Designing a nanobody against a bacterial MmcQ/YjbR family protein

The binder covers a surface built from strands and their connecting loops, with helices at its edge, where aromatic and aliphatic side chains lie among charged ones. This surface belongs to a bacterial DNA-binding protein of the MmcQ/YjbR family. All structures and binding outcomes here come from computation, not experiment.

Target sequence: MDAEWLRKLCLSFPGTTEQIQWGYDLLFKVGGKMFAITPLEPAPVCLSFKASPETFAELTERQNIIPAPYLARAQWVGLQTRDALGHDELAELLRESYEMILAKLPKKMQEAIASGRSAGRAGRGGAGRRKKERSLEVAKKLRVGKKRKTRR

Starting nanobody: QVQLQESGGGLVMTGGSLRLSCAVSGRTADRANTAWFRQAPGKEREFVSGMRADGTTTYSADSVKDRFTISRDKTKNTVYLQMNSLKPEDTAVYYCAAKVYVDDDDDDVYYEKEYWGQGTQVTVSS

Co-folded model of the target and the binder:
């Protein structure tokens, strides 16, 4: 997968927001909680996401898939290569990660997300009303594909 | 759950060097992505340089990129900013900051949380 495919897919899930973490990581969140992380620069793990216990056990037996550093106890997996999973399988796994996080949010928040009322609101991170500006910034960094000068 | 304490600021002549230190402590300090920011009088706080928790990736603003280097001593949980070839425009309060993934409700649902130090003054004289 590439970063634009990943971004388009994750942002298609209702109520998903994205956030750049000081130029290192792109976070995908629902209700202010993370369901996928991808670095903006080359790193040993190129994508991490939450799995069910059964899926975590199966995936971490595969080539180039490991327990995510610092998040393994929460059953996050980390892909070491962009082709560790095919696109169809990865898309379903990312949807499942999103759904597991969504299901743990307060019920009123789940209902608001389903109705579209709070889709643009950042969670506890305090992102405020900068989401469109952040999305454009992310698109610029990804389109340039350069090692730096992505903060303009 | 993260506390940050900066040190190493001071007065230095143009062309001089300083090394700022940031002691990072607390339960999740070893997982912290860290960065230096600065704020000059009358200006907004701006990003200077940052480093991922695993130490593999660093990123610096274009204005300081060839003069400032961020580094970490994992055994001391201390982050450094080596500032070389200092210029008067580098005069600012420098802040250490950290971001960590936290599970406040203990339900394996994570978000990022920011922590900030109090700042240390750097003054570059002509």
């Amino acid at each position: 997968m590439d970063a634009e495919w990943l971004r388009k897919l994750c942002l298609s899930f209702p109520g998903t927001t994205e956030q750049i973490q000081w130029g290192y990581d792109l976070l995908f969140k629902v209700g202010g909680k993370m369901f996928a992380i991808t670095p903006l620069e080359p790193a040993p793990v190129c994508l991490s996401f939450k799995a069910s216990p059964e899926t975590f056990a199966e995936l971490t037996e595969r080539q180039n898939i490991i327990p995510a550093p610092y998040l393994a106890r929460a059953q996050w997996v980390g892909l070491q290569t962009r082709d560790a999973l095919g696109h169809d399988e990865l898309a379903e796994l990312l949807r499942e990660s999103y759904e597991m996080i969504l299901a743990k949010l307060p019920k009123k928040m789940q209902e608001a997300i389903a109705s579209g009322r709070s889709a643009g609101r950042a969670g506890r991170g305090g992102a405020g009303r900068r989401k469109k500006e952040r999305s454009l910034e992310v698109a610029k960094k990804l389109r340039v594909g350069k090692k730096r000068k992505t903060r303009r | 759950q993260v506390q940050l304490q900066e040190s190493g600021g001071g007065l230095v002549m143009t062309g001089g060097s300083l090394r700022l230190s940031c002691a990072v402590s607390g339960r999740t300090a070893d997982r912290a992505n860290t960065a230096w920011f600065r704020q000059a009088p009358g200006k907004e706080r701006e990003f200077v340089s940052g480093m991922r928790a695993d130490g593999t990736t660093t990123y610096s603003a274009d204005s300081v990129k060839d003069r400032f280097t961020i580094s970490r001593d994992k055994t001391k949980n201390t982050v450094y900013l080596q500032m070389n070839s200092l210029k008067p425009e580098d005069t600012a309060v420098y802040y250490c900051a950290a971001k960590v993934y936290v599970d406040d409700d203990d339900d394996d649902v994570y978000y990022e949380k920011e922590y900030w130090g109090q700042g240390t003054q750097v003054t570059v004289s002509s």

Residues are numbered sequentially along each chain, not by an antibody scheme. Each design makes one swap in the template, the best binder so far, and is compared with it.

1. Q: Does swapping Ala35 to Tyr, in CDR1, damage binding to the target? A: It does; predicted binding suffers. Alanine already packs on the target's Trp22, and the much larger tyrosine finds no additional partner. The binder's Trp116 also reaches that tryptophan, while its Asp108 leaves the target's Ala74. The extra bulk seems to buy little, and Ala35 stays.

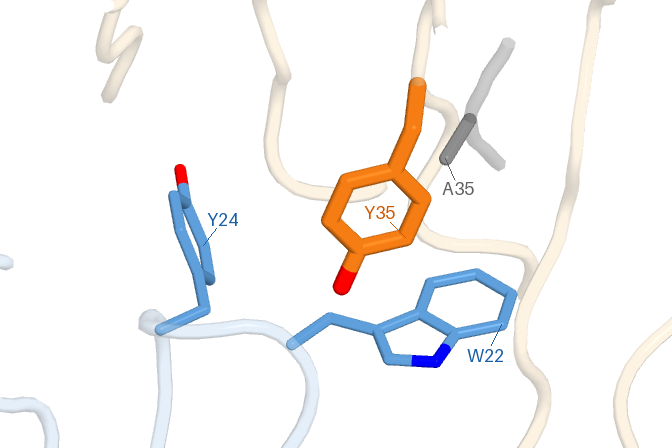
Ala35 to Tyr beside the target's Trp22 and Tyr24, with the old side chain gray, the new one orange and target residues blue. Here and below, any dashes link polar atoms that lie close in one sampled model; the discussion ignores those that don't recur across predictions.

2. Q: Does Ala35 to Trp weaken the interaction? A: No, the modelled interaction is essentially unaffected. The pose shifts, and tryptophan packs on the target's Gln21, Trp22 and Tyr24 while hydrogen bonding to the Trp22 backbone. Since this ring is larger than tyrosine's, size alone cannot explain the previous loss. The new contacts may just offset the cost of repositioning, and the template keeps alanine.

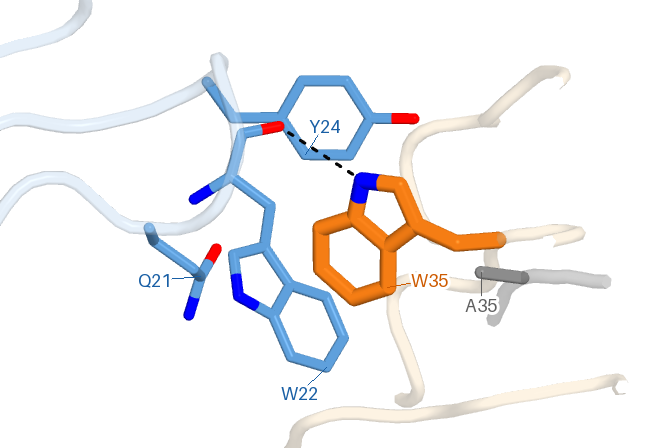
Ala35 to Trp with the target's Gln21, Trp22 and Tyr24.

3. Q: Is binding better after Ala97 to Ile, at the base of CDR3? A: No, it is predicted to be worse. Both side chains pack on the target's Trp22. The binder's Tyr101 gains a hydrogen bond to the target's Gln21, but the contact with Ala74 goes. A branched side chain may crowd the space around the tryptophan, so Ala97 remains.

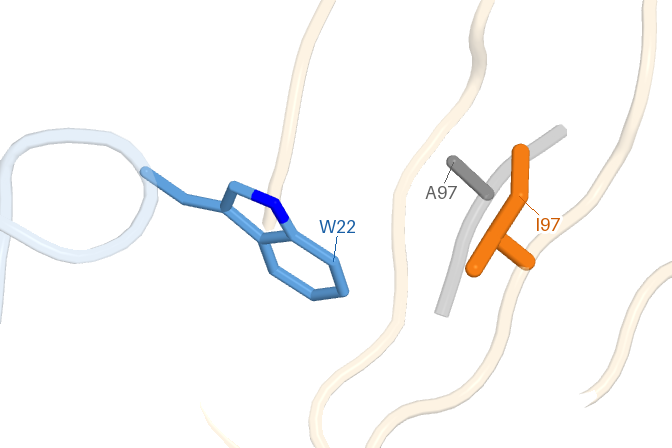
Ala97 to Ile next to the target's Trp22.

4. Q: Does Arg52 to Leu, in CDR2, push affinity up or down? A: Down, by the prediction. Arginine packs on the target's Tyr24 and forms a salt bridge with Asp25. Leucine cannot pair with that charge and, in a shifted pose, rests on the target's Pro69 instead. The backbone hydrogen bond between the binder's Tyr110 and the target's Met34 also disappears. Arg52 probably helps set the binder's orientation, and it is retained.

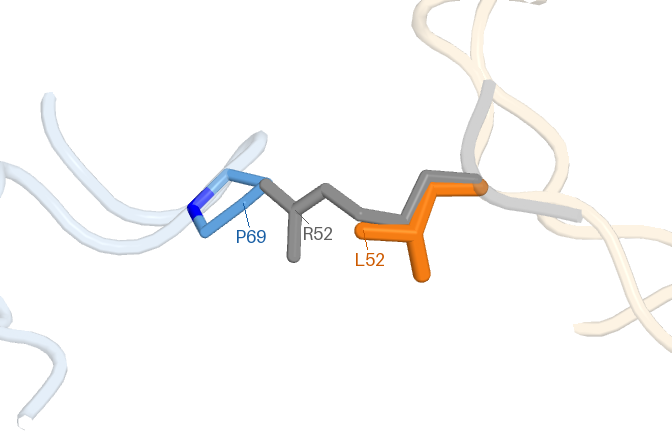
Arg52 to Leu near the target's Pro69, with the old binder laid onto the new pose.

5. Q: Would ordering Asp105 to Glu, in CDR3, give me a better binder? A: No, expect a worse one. Neither acid touches the target steadily, so direct contacts do not explain the result. The backbone bond from the binder's Tyr110 to the target's Met34 is lost again, suggesting that the longer side chain alters the loop's shape. Asp105 stays.

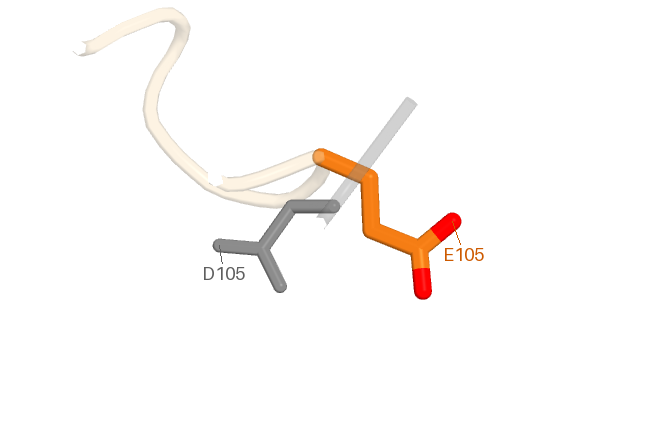
Asp105 to Glu, with the old binder laid onto the new pose and no target residue close enough to draw.

6. Q: Weaker or stronger: the binder with Tyr59 to Thr, in CDR2? A: Neither, as modelled. Tyrosine packs on the target's Tyr24. Threonine keeps that contact, adds Gly23 and hydrogen bonds to the backbone of Trp22. A small polar residue apparently can stand in for the ring, but without an advantage, so the template is unchanged.

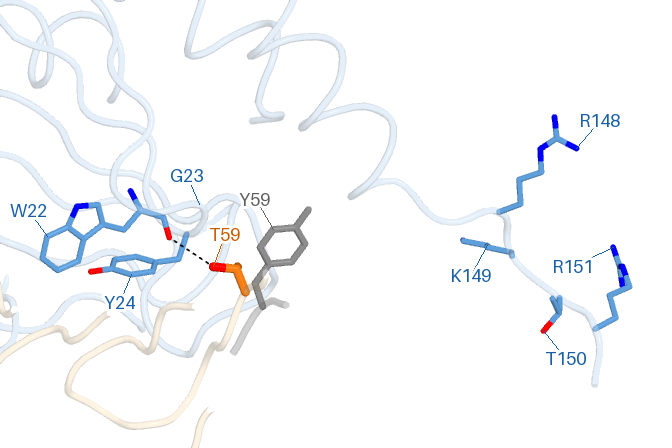
Tyr59 to Thr, with target residues including Trp22, Gly23, Tyr24 and Arg148.

7. Q: Does Tyr101 to Lys, in CDR3, damage binding? A: It does; predicted binding suffers badly. Tyrosine lies on the target's Leu27, Met34 and Ile37 and hydrogen bonds to Asp25. With lysine, the binder has no reliable placement, so no new contacts can be described. Burying a charge against this hydrophobic patch is a likely cost, and the swap is dropped.

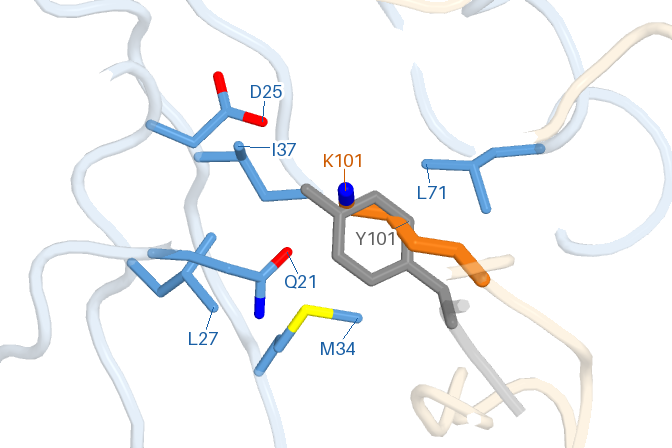
Tyr101 to Lys among target residues including Asp25, Leu27, Met34 and Ile37.

8. Q: Does Val109 to Thr, also in CDR3, weaken the interaction? A: No, the predicted interaction tightens. Valine packs on the target's Lys33 and Lys104. Threonine keeps both, reaches the target's Ile101 and adds a hydrogen bond to Lys33. That lysine also gains a salt bridge with the binder's Asp105, though it loses the binder's Tyr111. A hydroxyl on a valine-like shape seems to suit this partly polar site, and the design becomes the template.

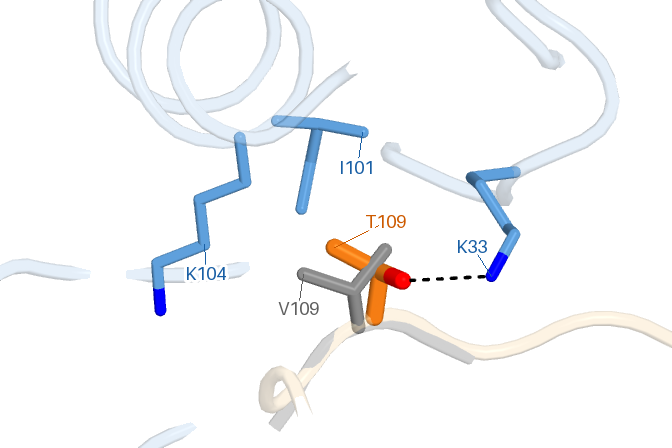
Val109 to Thr with the target's Lys33, Ile101 and Lys104.

9. Q: Is binding better after Thr109 to Asp? A: No, it is computed to be far worse. An acid might seem a natural partner for two lysines, yet aspartate loses all of threonine's contacts and only grazes the target's Ala74. The bridge from the binder's Asp105 to the target's Lys33 breaks too. The site probably needs the compact, branched shape that valine and threonine share, so Thr109 stays.

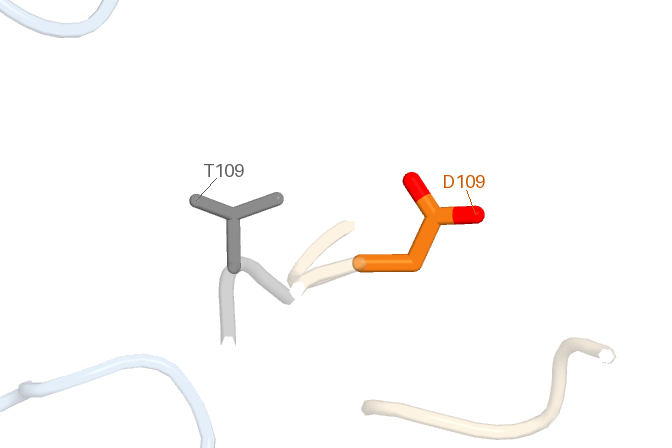
Thr109 to Asp, with the old binder laid onto the new pose and no target residue near enough to show.

10. Q: Does Tyr101 to Leu move affinity up or down? A: Up, in the model. Leucine gives up tyrosine's hydrogen bond to the target's Asp25 and its packing on Leu27 and Ile37, but keeps Met34 and picks up Leu71. Hydrophobic fit appears to matter more here than the hydroxyl or the ring. Leu101 joins Thr109 in the template.

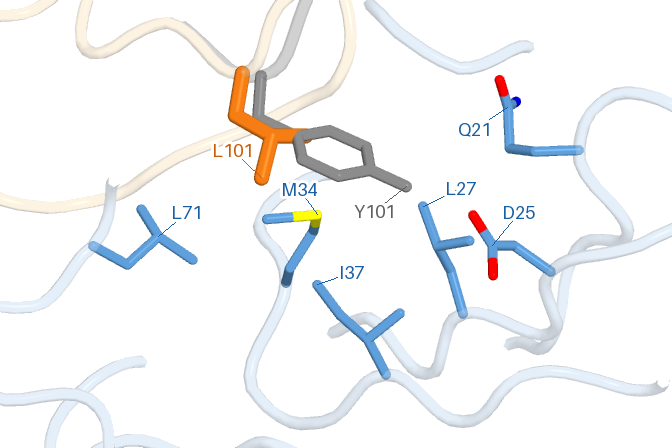
Tyr101 to Leu among target residues including Asp25, Leu27, Met34, Ile37 and Leu71.

11. Q: Would ordering Asn33 to Asp, in CDR1, give me a better binder than I have now? A: Yes, a better one is expected. In the current template, asparagine only brushes the target's Trp22, Tyr24 and Asp25. Aspartate hydrogen bonds to Tyr24, and the binder's Glu114 gains a hydrogen bond to the target's Gln21. These bonds presumably outweigh having a like charge near Asp25. Asp33 is carried forward.

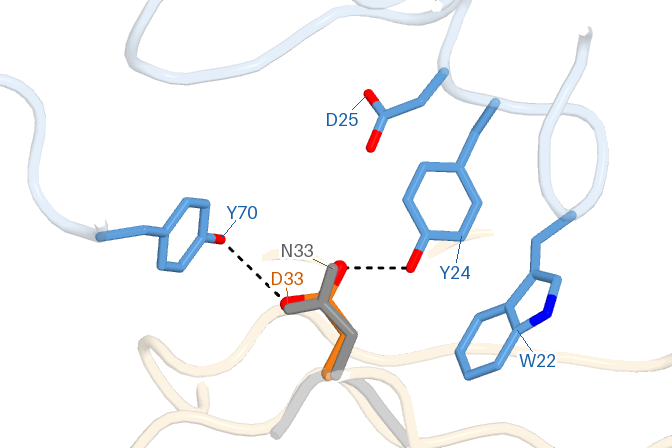
Asn33 to Asp with the target's Trp22, Tyr24, Asp25 and Tyr70.

12. Q: Weaker or stronger: the binder with Arg31 to Thr, in CDR1? A: Neither, according to the prediction. Arginine by now makes only glancing contact with the target's Tyr70, whereas threonine packs on it. Nothing else changes, which suggests that this contact contributes little. The template keeps Arg31.

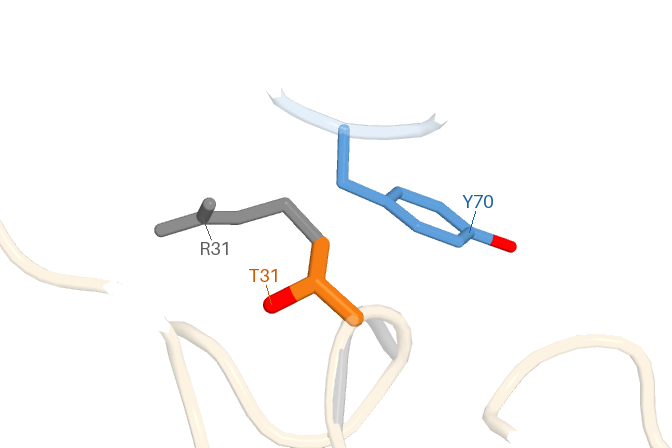
Arg31 to Thr beside the target's Tyr70.

13. Q: Does Leu101 to Ser damage binding? A: It does; modelled binding falls sharply. Leucine packs on the target's Met34 and Leu71, while serine scarcely reaches Tyr70 and Leu71. Further along CDR3, Asp105 and Thr109 lose their bonds to the target's Lys33, and Asp108 loses its salt bridge to Lys104. A substantial hydrophobic side chain here seems to hold the loop in place, so leucine remains.

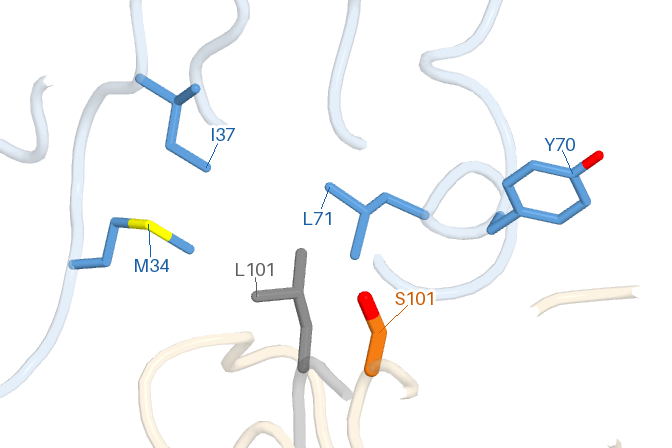
Leu101 to Ser with the target's Met34, Ile37, Tyr70 and Leu71.

14. Q: Does Tyr59 to Arg weaken the interaction? A: Yes, the predicted interaction weakens greatly. In this template, tyrosine packs on the target's Tyr24 and Glu41 and hydrogen bonds to the Pro42 backbone. Arginine keeps that packing, forms a salt bridge with Glu41 and bonds to the Gly23 backbone instead. However, the binder's Asp33 and Phe47 lose their contacts with Tyr24, and its Glu114 loses the bond to Gln21. Rearrangement around Tyr24 may cost more than the bridge returns, and the swap is discarded.

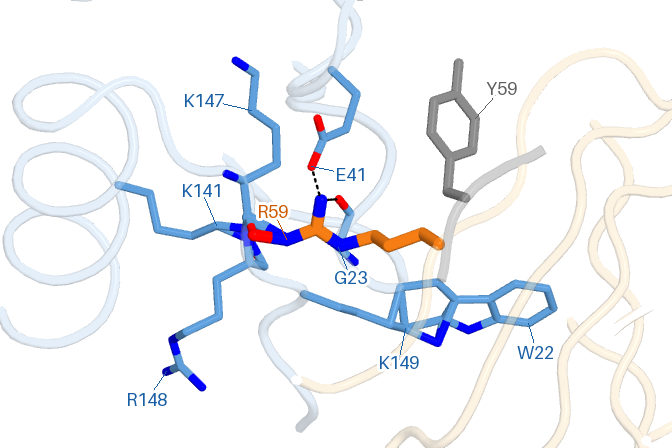
Tyr59 to Arg, with target residues including Trp22, Gly23, Glu41 and Arg148.

15. Q: Is binding better after Tyr59 to Phe? A: Not better; it is predicted to be about the same. Phenylalanine keeps the packing on the target's Tyr24 and Glu41 and loses only the hydrogen bond to the Pro42 backbone. The hydroxyl therefore looks dispensable, but removing it gains nothing, and Tyr59 stays.

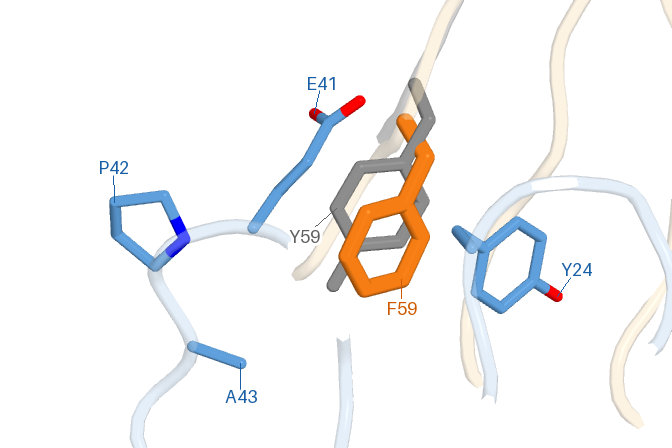
Tyr59 to Phe with the target's Tyr24, Glu41, Pro42 and Ala43.

The best binder overall is design 11, which combines Val109 to Thr, Tyr101 to Leu and Asn33 to Asp. It is predicted to bind far better than the starting nanobody, with a confidently modelled interface.

Final nanobody: QVQLQESGGGLVMTGGSLRLSCAVSGRTADRADTAWFRQAPGKEREFVSGMRADGTTTYSADSVKDRFTISRDKTKNTVYLQMNSLKPEDTAVYYCAAKVLVDDDDDDTYYEKEYWGQGTQVTVSS

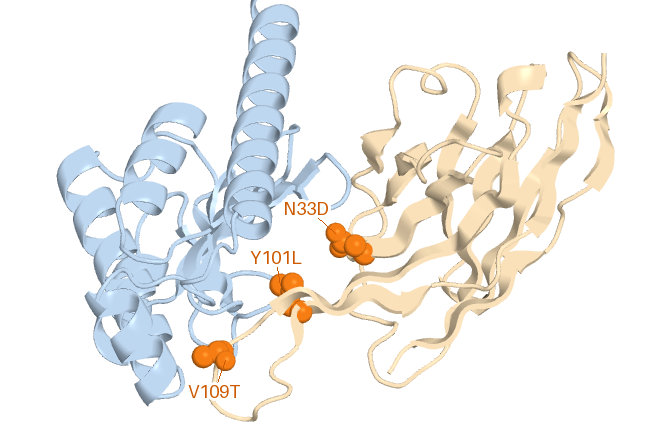
The final complex, with the target pale blue, the binder pale orange and side chains that differ from the start as orange spheres.

What does this target want? Around its Trp22, the predictions favor the binder's small Ala35 and Ala97 alongside the framework rings Phe37 and Phe47. At its Tyr24 and Asp25, they favor a hydrogen bond acceptor, aspartate, at binder position 33 and a salt-bridging arginine at 52. Position 59 accepts a neutral residue that packs on Tyr24, whether tyrosine, phenylalanine or threonine, and position 31 takes arginine or threonine equally well.

In CDR3, the predictions favor hydrophobic leucine at 101 against the target's Met34 and Leu71, and threonine at 109 against its Lys33 and Lys104. They also favor preserving the backbone bond between the binder's Tyr110 and the target's Met34. In the final model, the binder's Asp105, Asp108 and Glu112 pair with target lysines.

The predictions argue against tyrosine at binder position 35, isoleucine at 97, leucine at 52 and glutamate at 105. They argue most strongly against lysine or serine at 101, aspartate at 109 and arginine at 59: a nearby opposite charge on the target is not reason enough to add a charged side chain.